Q: The target is a bacterial DUF669 domain-containing protein: MPLKITATENTPLPTGEYRVELTAIELVDGQYGQQLRWTFAVHEHGKTLIVYSSPSPSLQSKCMRWASALLGRPIKAGETVDFEALVGRTAIATVVRKRKEDGTEYNAVDDLMPDSDGNPFQ
The starting design is an 87-residue minibinder: GIKEALKEYKKFVKKQQKNLEKAFENGKSEDADPLLDEVKNAGHETLDKLLANPKYSKKAVDKAQAKINKKIEEVKKLYEELEKKYQ
Where do they meet?

A: The binder's helix 2 lies across the target's Y32, Q35 and a serine-rich loop beginning at S54, and also reaches target K98, E101 and Y106. All structures and binding effects here are computed rather than measured, so they may be mistaken.

Q: What does the first round, N41V in helix 2, do?

A: It comes out behind the start in the prediction. Binder N41 hydrogen-bonds to the backbone of target S54 and rests against S56. Valine's side chain cannot make that bond, which may be why the variant has no reliable placement.

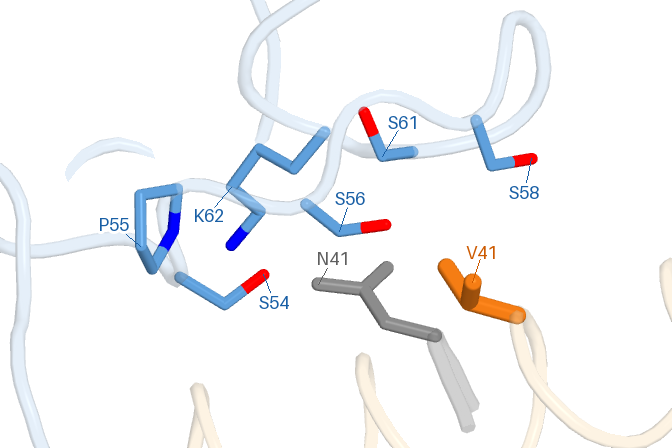
N41V near target S54, S56 and S61, with the old side chain gray, the new one orange and target residues blue. The close-ups each come from a single predicted structure, whose polar contacts are dashed; the discussion ignores those that don't recur across predictions.

Q: And H44Y, a turn further along?

A: The prediction puts it far ahead, so it becomes the parent, on which mutations are made and against which they are judged. Histidine touches target Q60, while tyrosine spans Q60 and S61, suggesting that the larger ring covers the loop better. The backbone of binder S29 also gains a hydrogen bond to target E101.

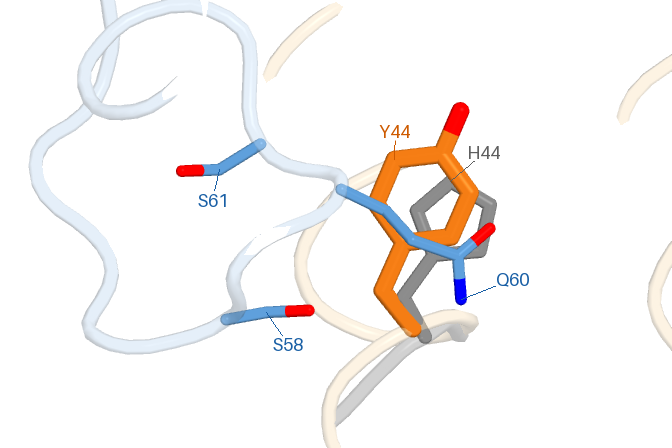
H44Y beside target S58, Q60 and S61.

Q: What about D37P, also in helix 2?

A: It falls far behind in the prediction. Aspartate hydrogen-bonds to the backbone of target S54 and lies against S54 and K62. Proline holds no lasting contact, and the binder sits differently. It probably strains the helix as well as removing the bond.

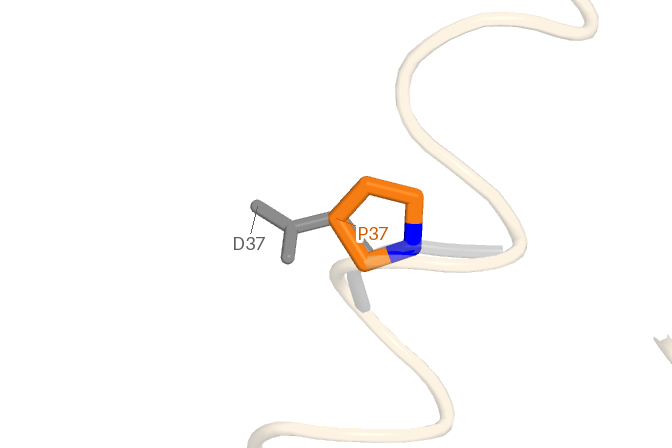
D37P, with the parent laid onto the variant's pose.

Q: Next door, how does E38M fare?

A: It comes out ahead in the prediction and is carried forward. Glutamate's hydrogen bond to target Q35 gives way to methionine lying against Y32. An uncharged side chain may suit that aromatic neighbor better. Binder D37 loses some packing against target S54 but keeps its hydrogen bond.

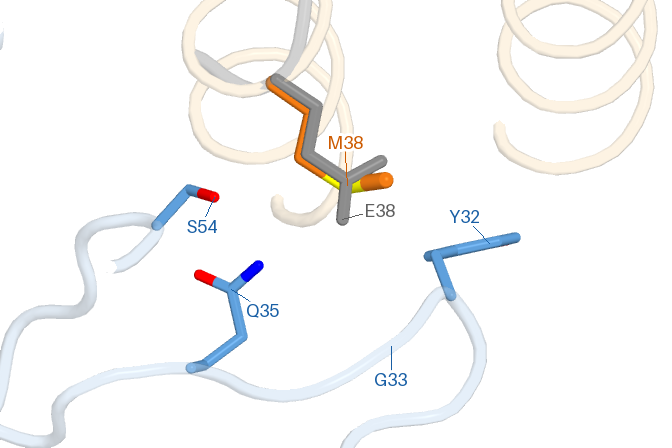
E38M among target Y32, Q35 and S54.

Q: What happens with N41H?

A: This one lands far behind in the prediction. The parent's asparagine bonds to the backbone of target S54 and fits against S56 and S61, whereas histidine leaves the binding arrangement uncertain. Its ring can hydrogen-bond but may not fit here.

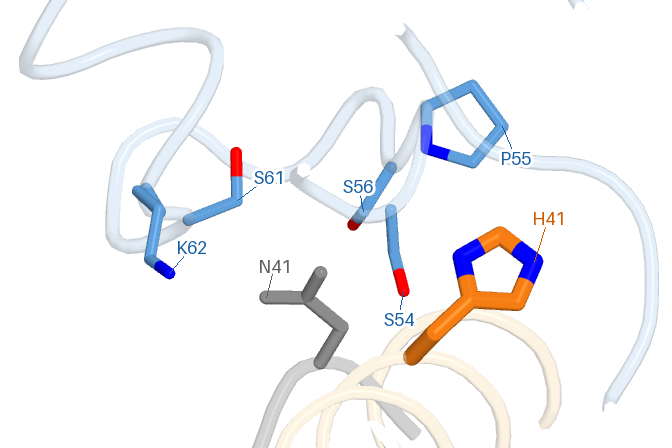
N41H near target S54, S56 and S61.

Q: And Q65E, over in helix 3?

A: The prediction has it about level, so the parent stays. Neither side chain steadily touches the target, which likely explains why the added charge matters little.

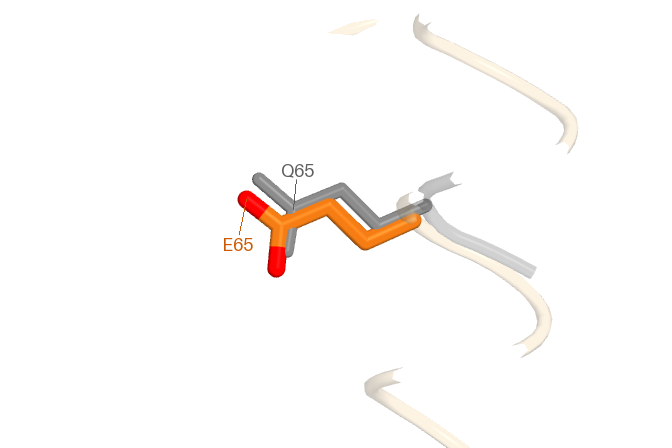
Q65E, with no target residue near enough to draw.

Q: How does D37N do?

A: It comes out far behind in the prediction, with no dependable placement. Asparagine is nearly the shape of the aspartate that meets target S54 and K62, but neutral. That suggests the negative charge matters, perhaps by strengthening the backbone hydrogen bond and complementing the lysine.

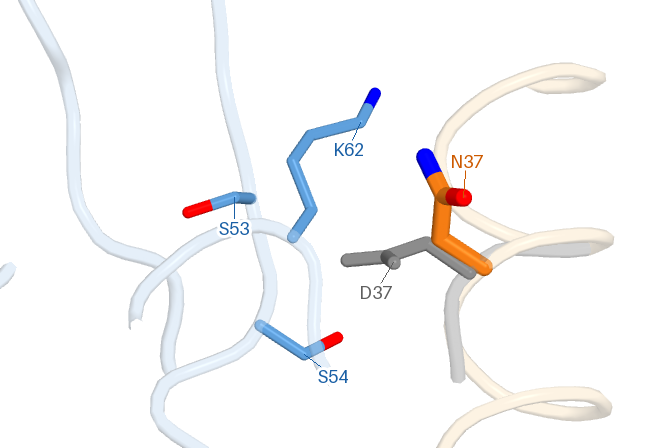
D37N beside target S53, S54 and K62.

Q: What about P34F, early in helix 2?

A: It moves ahead in the prediction and joins the parent. Proline only grazes target Q35 and Y52, while phenylalanine nestles among Y32, Q35, Y52, S53 and S54. The ring seems to fill an underused, partly aromatic hollow. Binder E30 also gains contact with target K100, and binder D31 a hydrogen bond to target Y32.

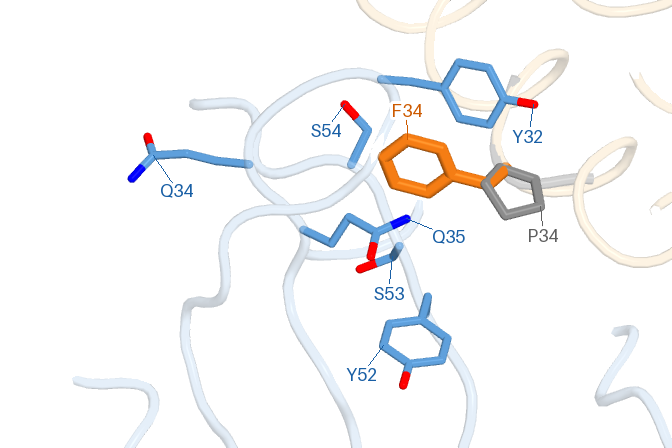
P34F among target Y32, Q35, Y52, S53 and S54.

Q: And N19M, in helix 1?

A: The prediction is roughly a tie, and N19 stays. Either residue leans on target Y32, though in the variant binder M38 loses its own contact with that ring. The extra hydrophobicity brings no apparent net benefit.

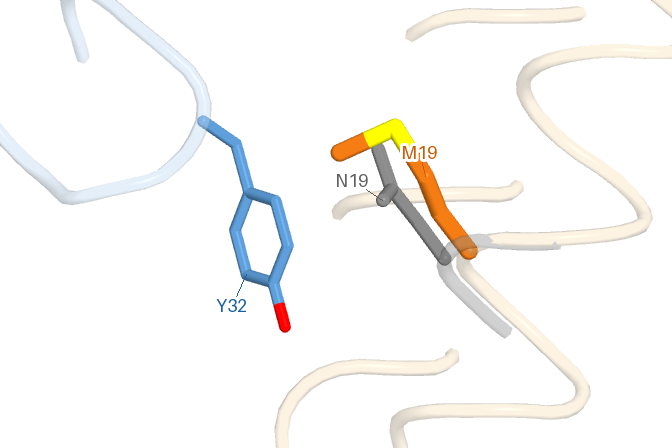
N19M beside target Y32.

Q: Back in helix 2, what does E45I do?

A: It drops far behind in the prediction. Glutamate hydrogen-bonds to target S56 and touches P57. Isoleucine touches P57 and S58 but forfeits the bond, and binder E30 loses its packing against target K100. Nonpolar contact appears a poor substitute for the bond to serine.

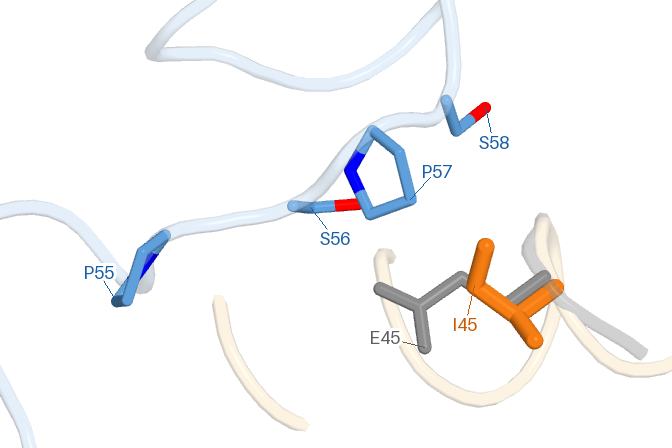
E45I near target S56, P57 and S58.

Q: How about E30Q, near that helix's beginning?

A: It finishes about even in the prediction and is not kept. Glutamate lies against target K100 and Y106 and forms a salt bridge with the lysine. Glutamine retains only Y106, so the bridge seems dispensable.

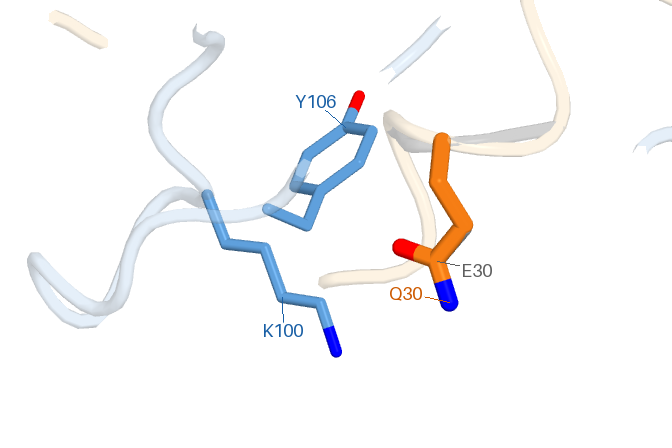
E30Q beside target K100 and Y106.

Q: What does a round with N41D show?

A: It comes out behind in the prediction. Aspartate still touches target S56 and S61, but bonds to the backbone of K62 instead of S54. Binder D37 gains a salt bridge with target K62 while losing its own bond to S54, and binder F34 and Y44 lose touch with target S54 and S61, respectively. Asparagine's amide can donate a hydrogen bond where aspartate cannot, which may explain the rearrangement.

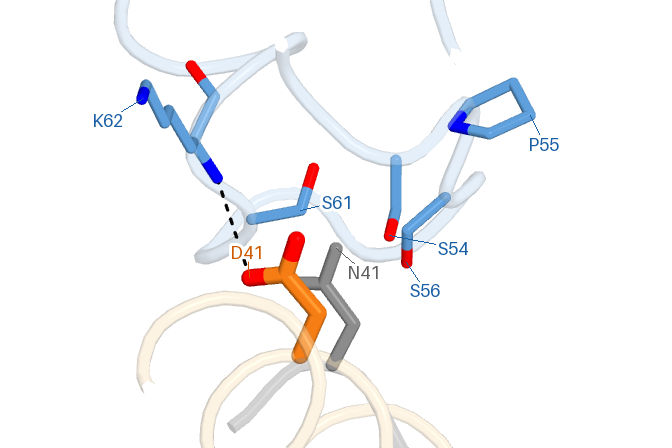
N41D among target S54, S56, S61 and K62.

Q: And the neighboring mutation A42K?

A: Little changes in the prediction, and the parent stands. Although this position is on helix 2, neither alanine nor lysine makes a sustained contact with the target.

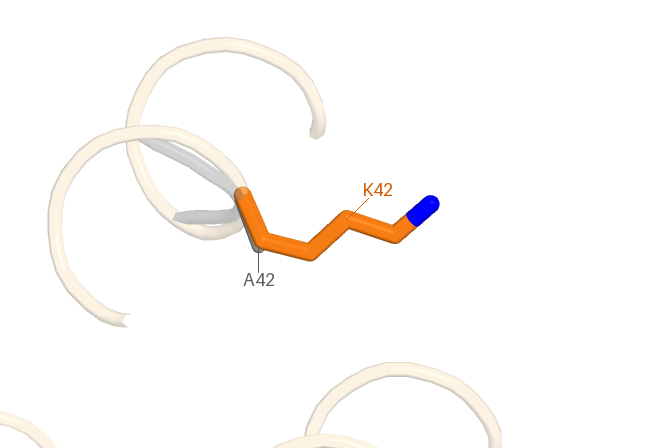
A42K, with no target residue within drawing distance.

Q: Where does D37Q land?

A: Far behind in the prediction. Aspartate's contacts with target S54 and K62 give way to a complex that cannot be modelled with confidence. Glutamine is longer as well as neutral, but since asparagine also trails badly, lost charge is the likelier shared cause.

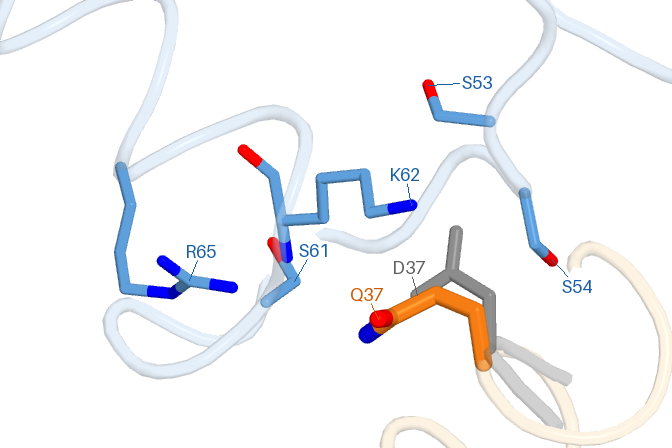
D37Q laid onto the parent's pose, near target S54, S61, K62 and R65.

Q: What about M38Q?

A: It runs level in the prediction, so methionine remains. Glutamine trades packing against target Y32 for a hydrogen bond to its backbone. Binder D31 loses its bond to that tyrosine, and binder E30 its packing against target K100. Methionine's earlier gain may therefore owe more to removing glutamate's charge than to hydrophobicity.

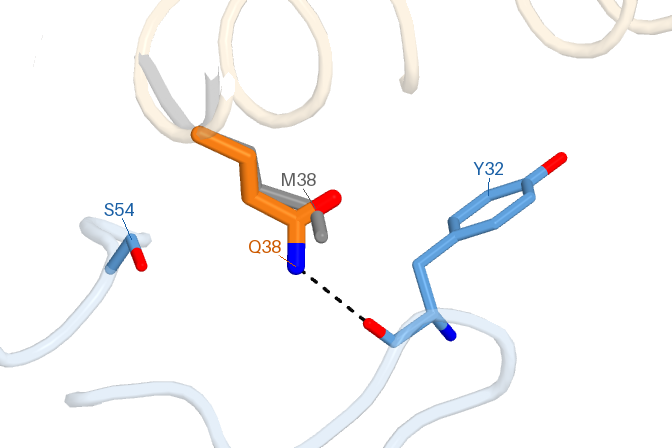
M38Q beside target Y32 and S54.

Q: How does E45K compare?

A: The prediction places it behind. Lysine keeps neither the hydrogen bond to target S56 nor the contact with P57, and binder N41 loses touch with target S61. Again the missing bond is a plausible cause, though the contacts do not explain why isoleucine costs more.

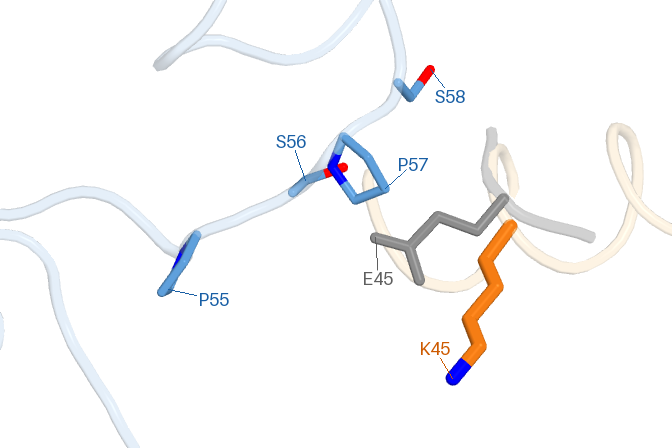
E45K near target S56, P57 and S58.

Q: And E30K?

A: It comes out about even in the prediction, leaving the parent unchanged. Lysine gives up the salt bridge but still rests against target K100 and Y106. As with glutamine, charge seems to count for little here.

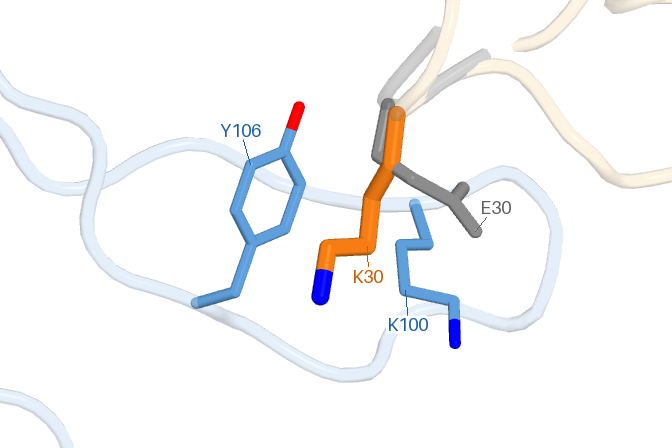
E30K beside target K100 and Y106.

Q: What does Y86F do in helix 3?

A: It is neither clearly ahead nor behind in the prediction, and tyrosine stays. Both rings lie against target E101, so the hydroxyl appears unnecessary.

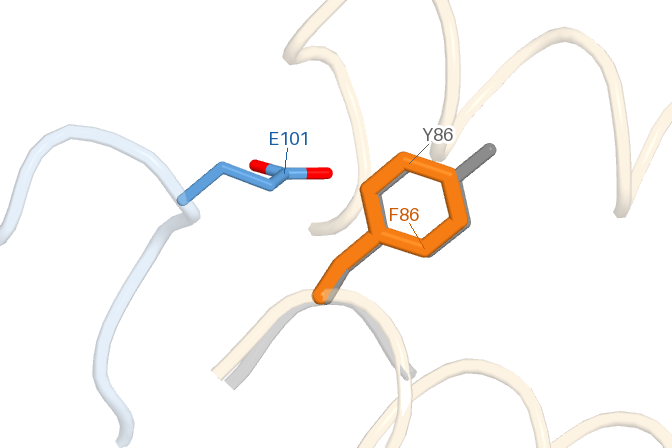
Y86F beside target E101.

Q: Which design is best overall?

A: P34F/E38M/H44Y comes out far ahead of the start in the prediction, with a confidently modelled interface. Its sequence is: GIKEALKEYKKFVKKQQKNLEKAFENGKSEDADFLLDMVKNAGYETLDKLLANPKYSKKAVDKAQAKINKKIEEVKKLYEELEKKYQ

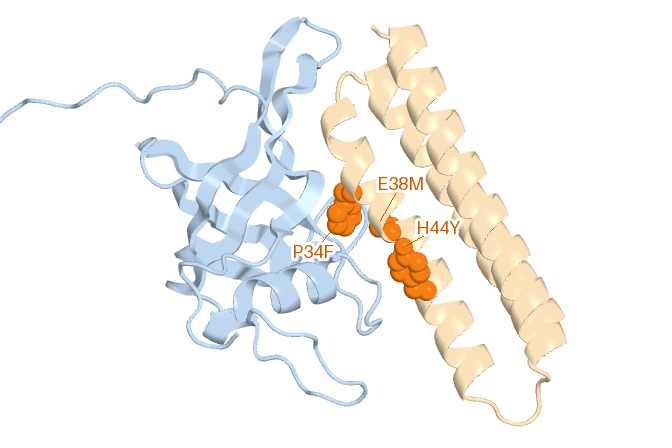
The whole complex, with the target pale blue, the binder pale orange and the P34F/E38M/H44Y side chains as orange spheres.

Q: So what does this target want from a binder?

A: The predictions favor a helix 2 with a precise polar center flanked by aromatic rings. Binder D37 and N41 bond to the backbone of target S54, and binder E45 to target S56. Around them, phenylalanine at binder position 34 fits by target Y32 and Y52, and tyrosine at 44 covers target Q60 and S61. At 38, an uncharged methionine or glutamine suits target Y32.

They disfavor proline or neutral amides at binder position 37, valine, histidine or aspartate at 41, and isoleucine or lysine at 45. Binder positions 19, 30, 42, 65 and 86 tolerate the mutations tried. Overall, the predictions favor adding packing around the polar center while preserving its hydrogen bonds.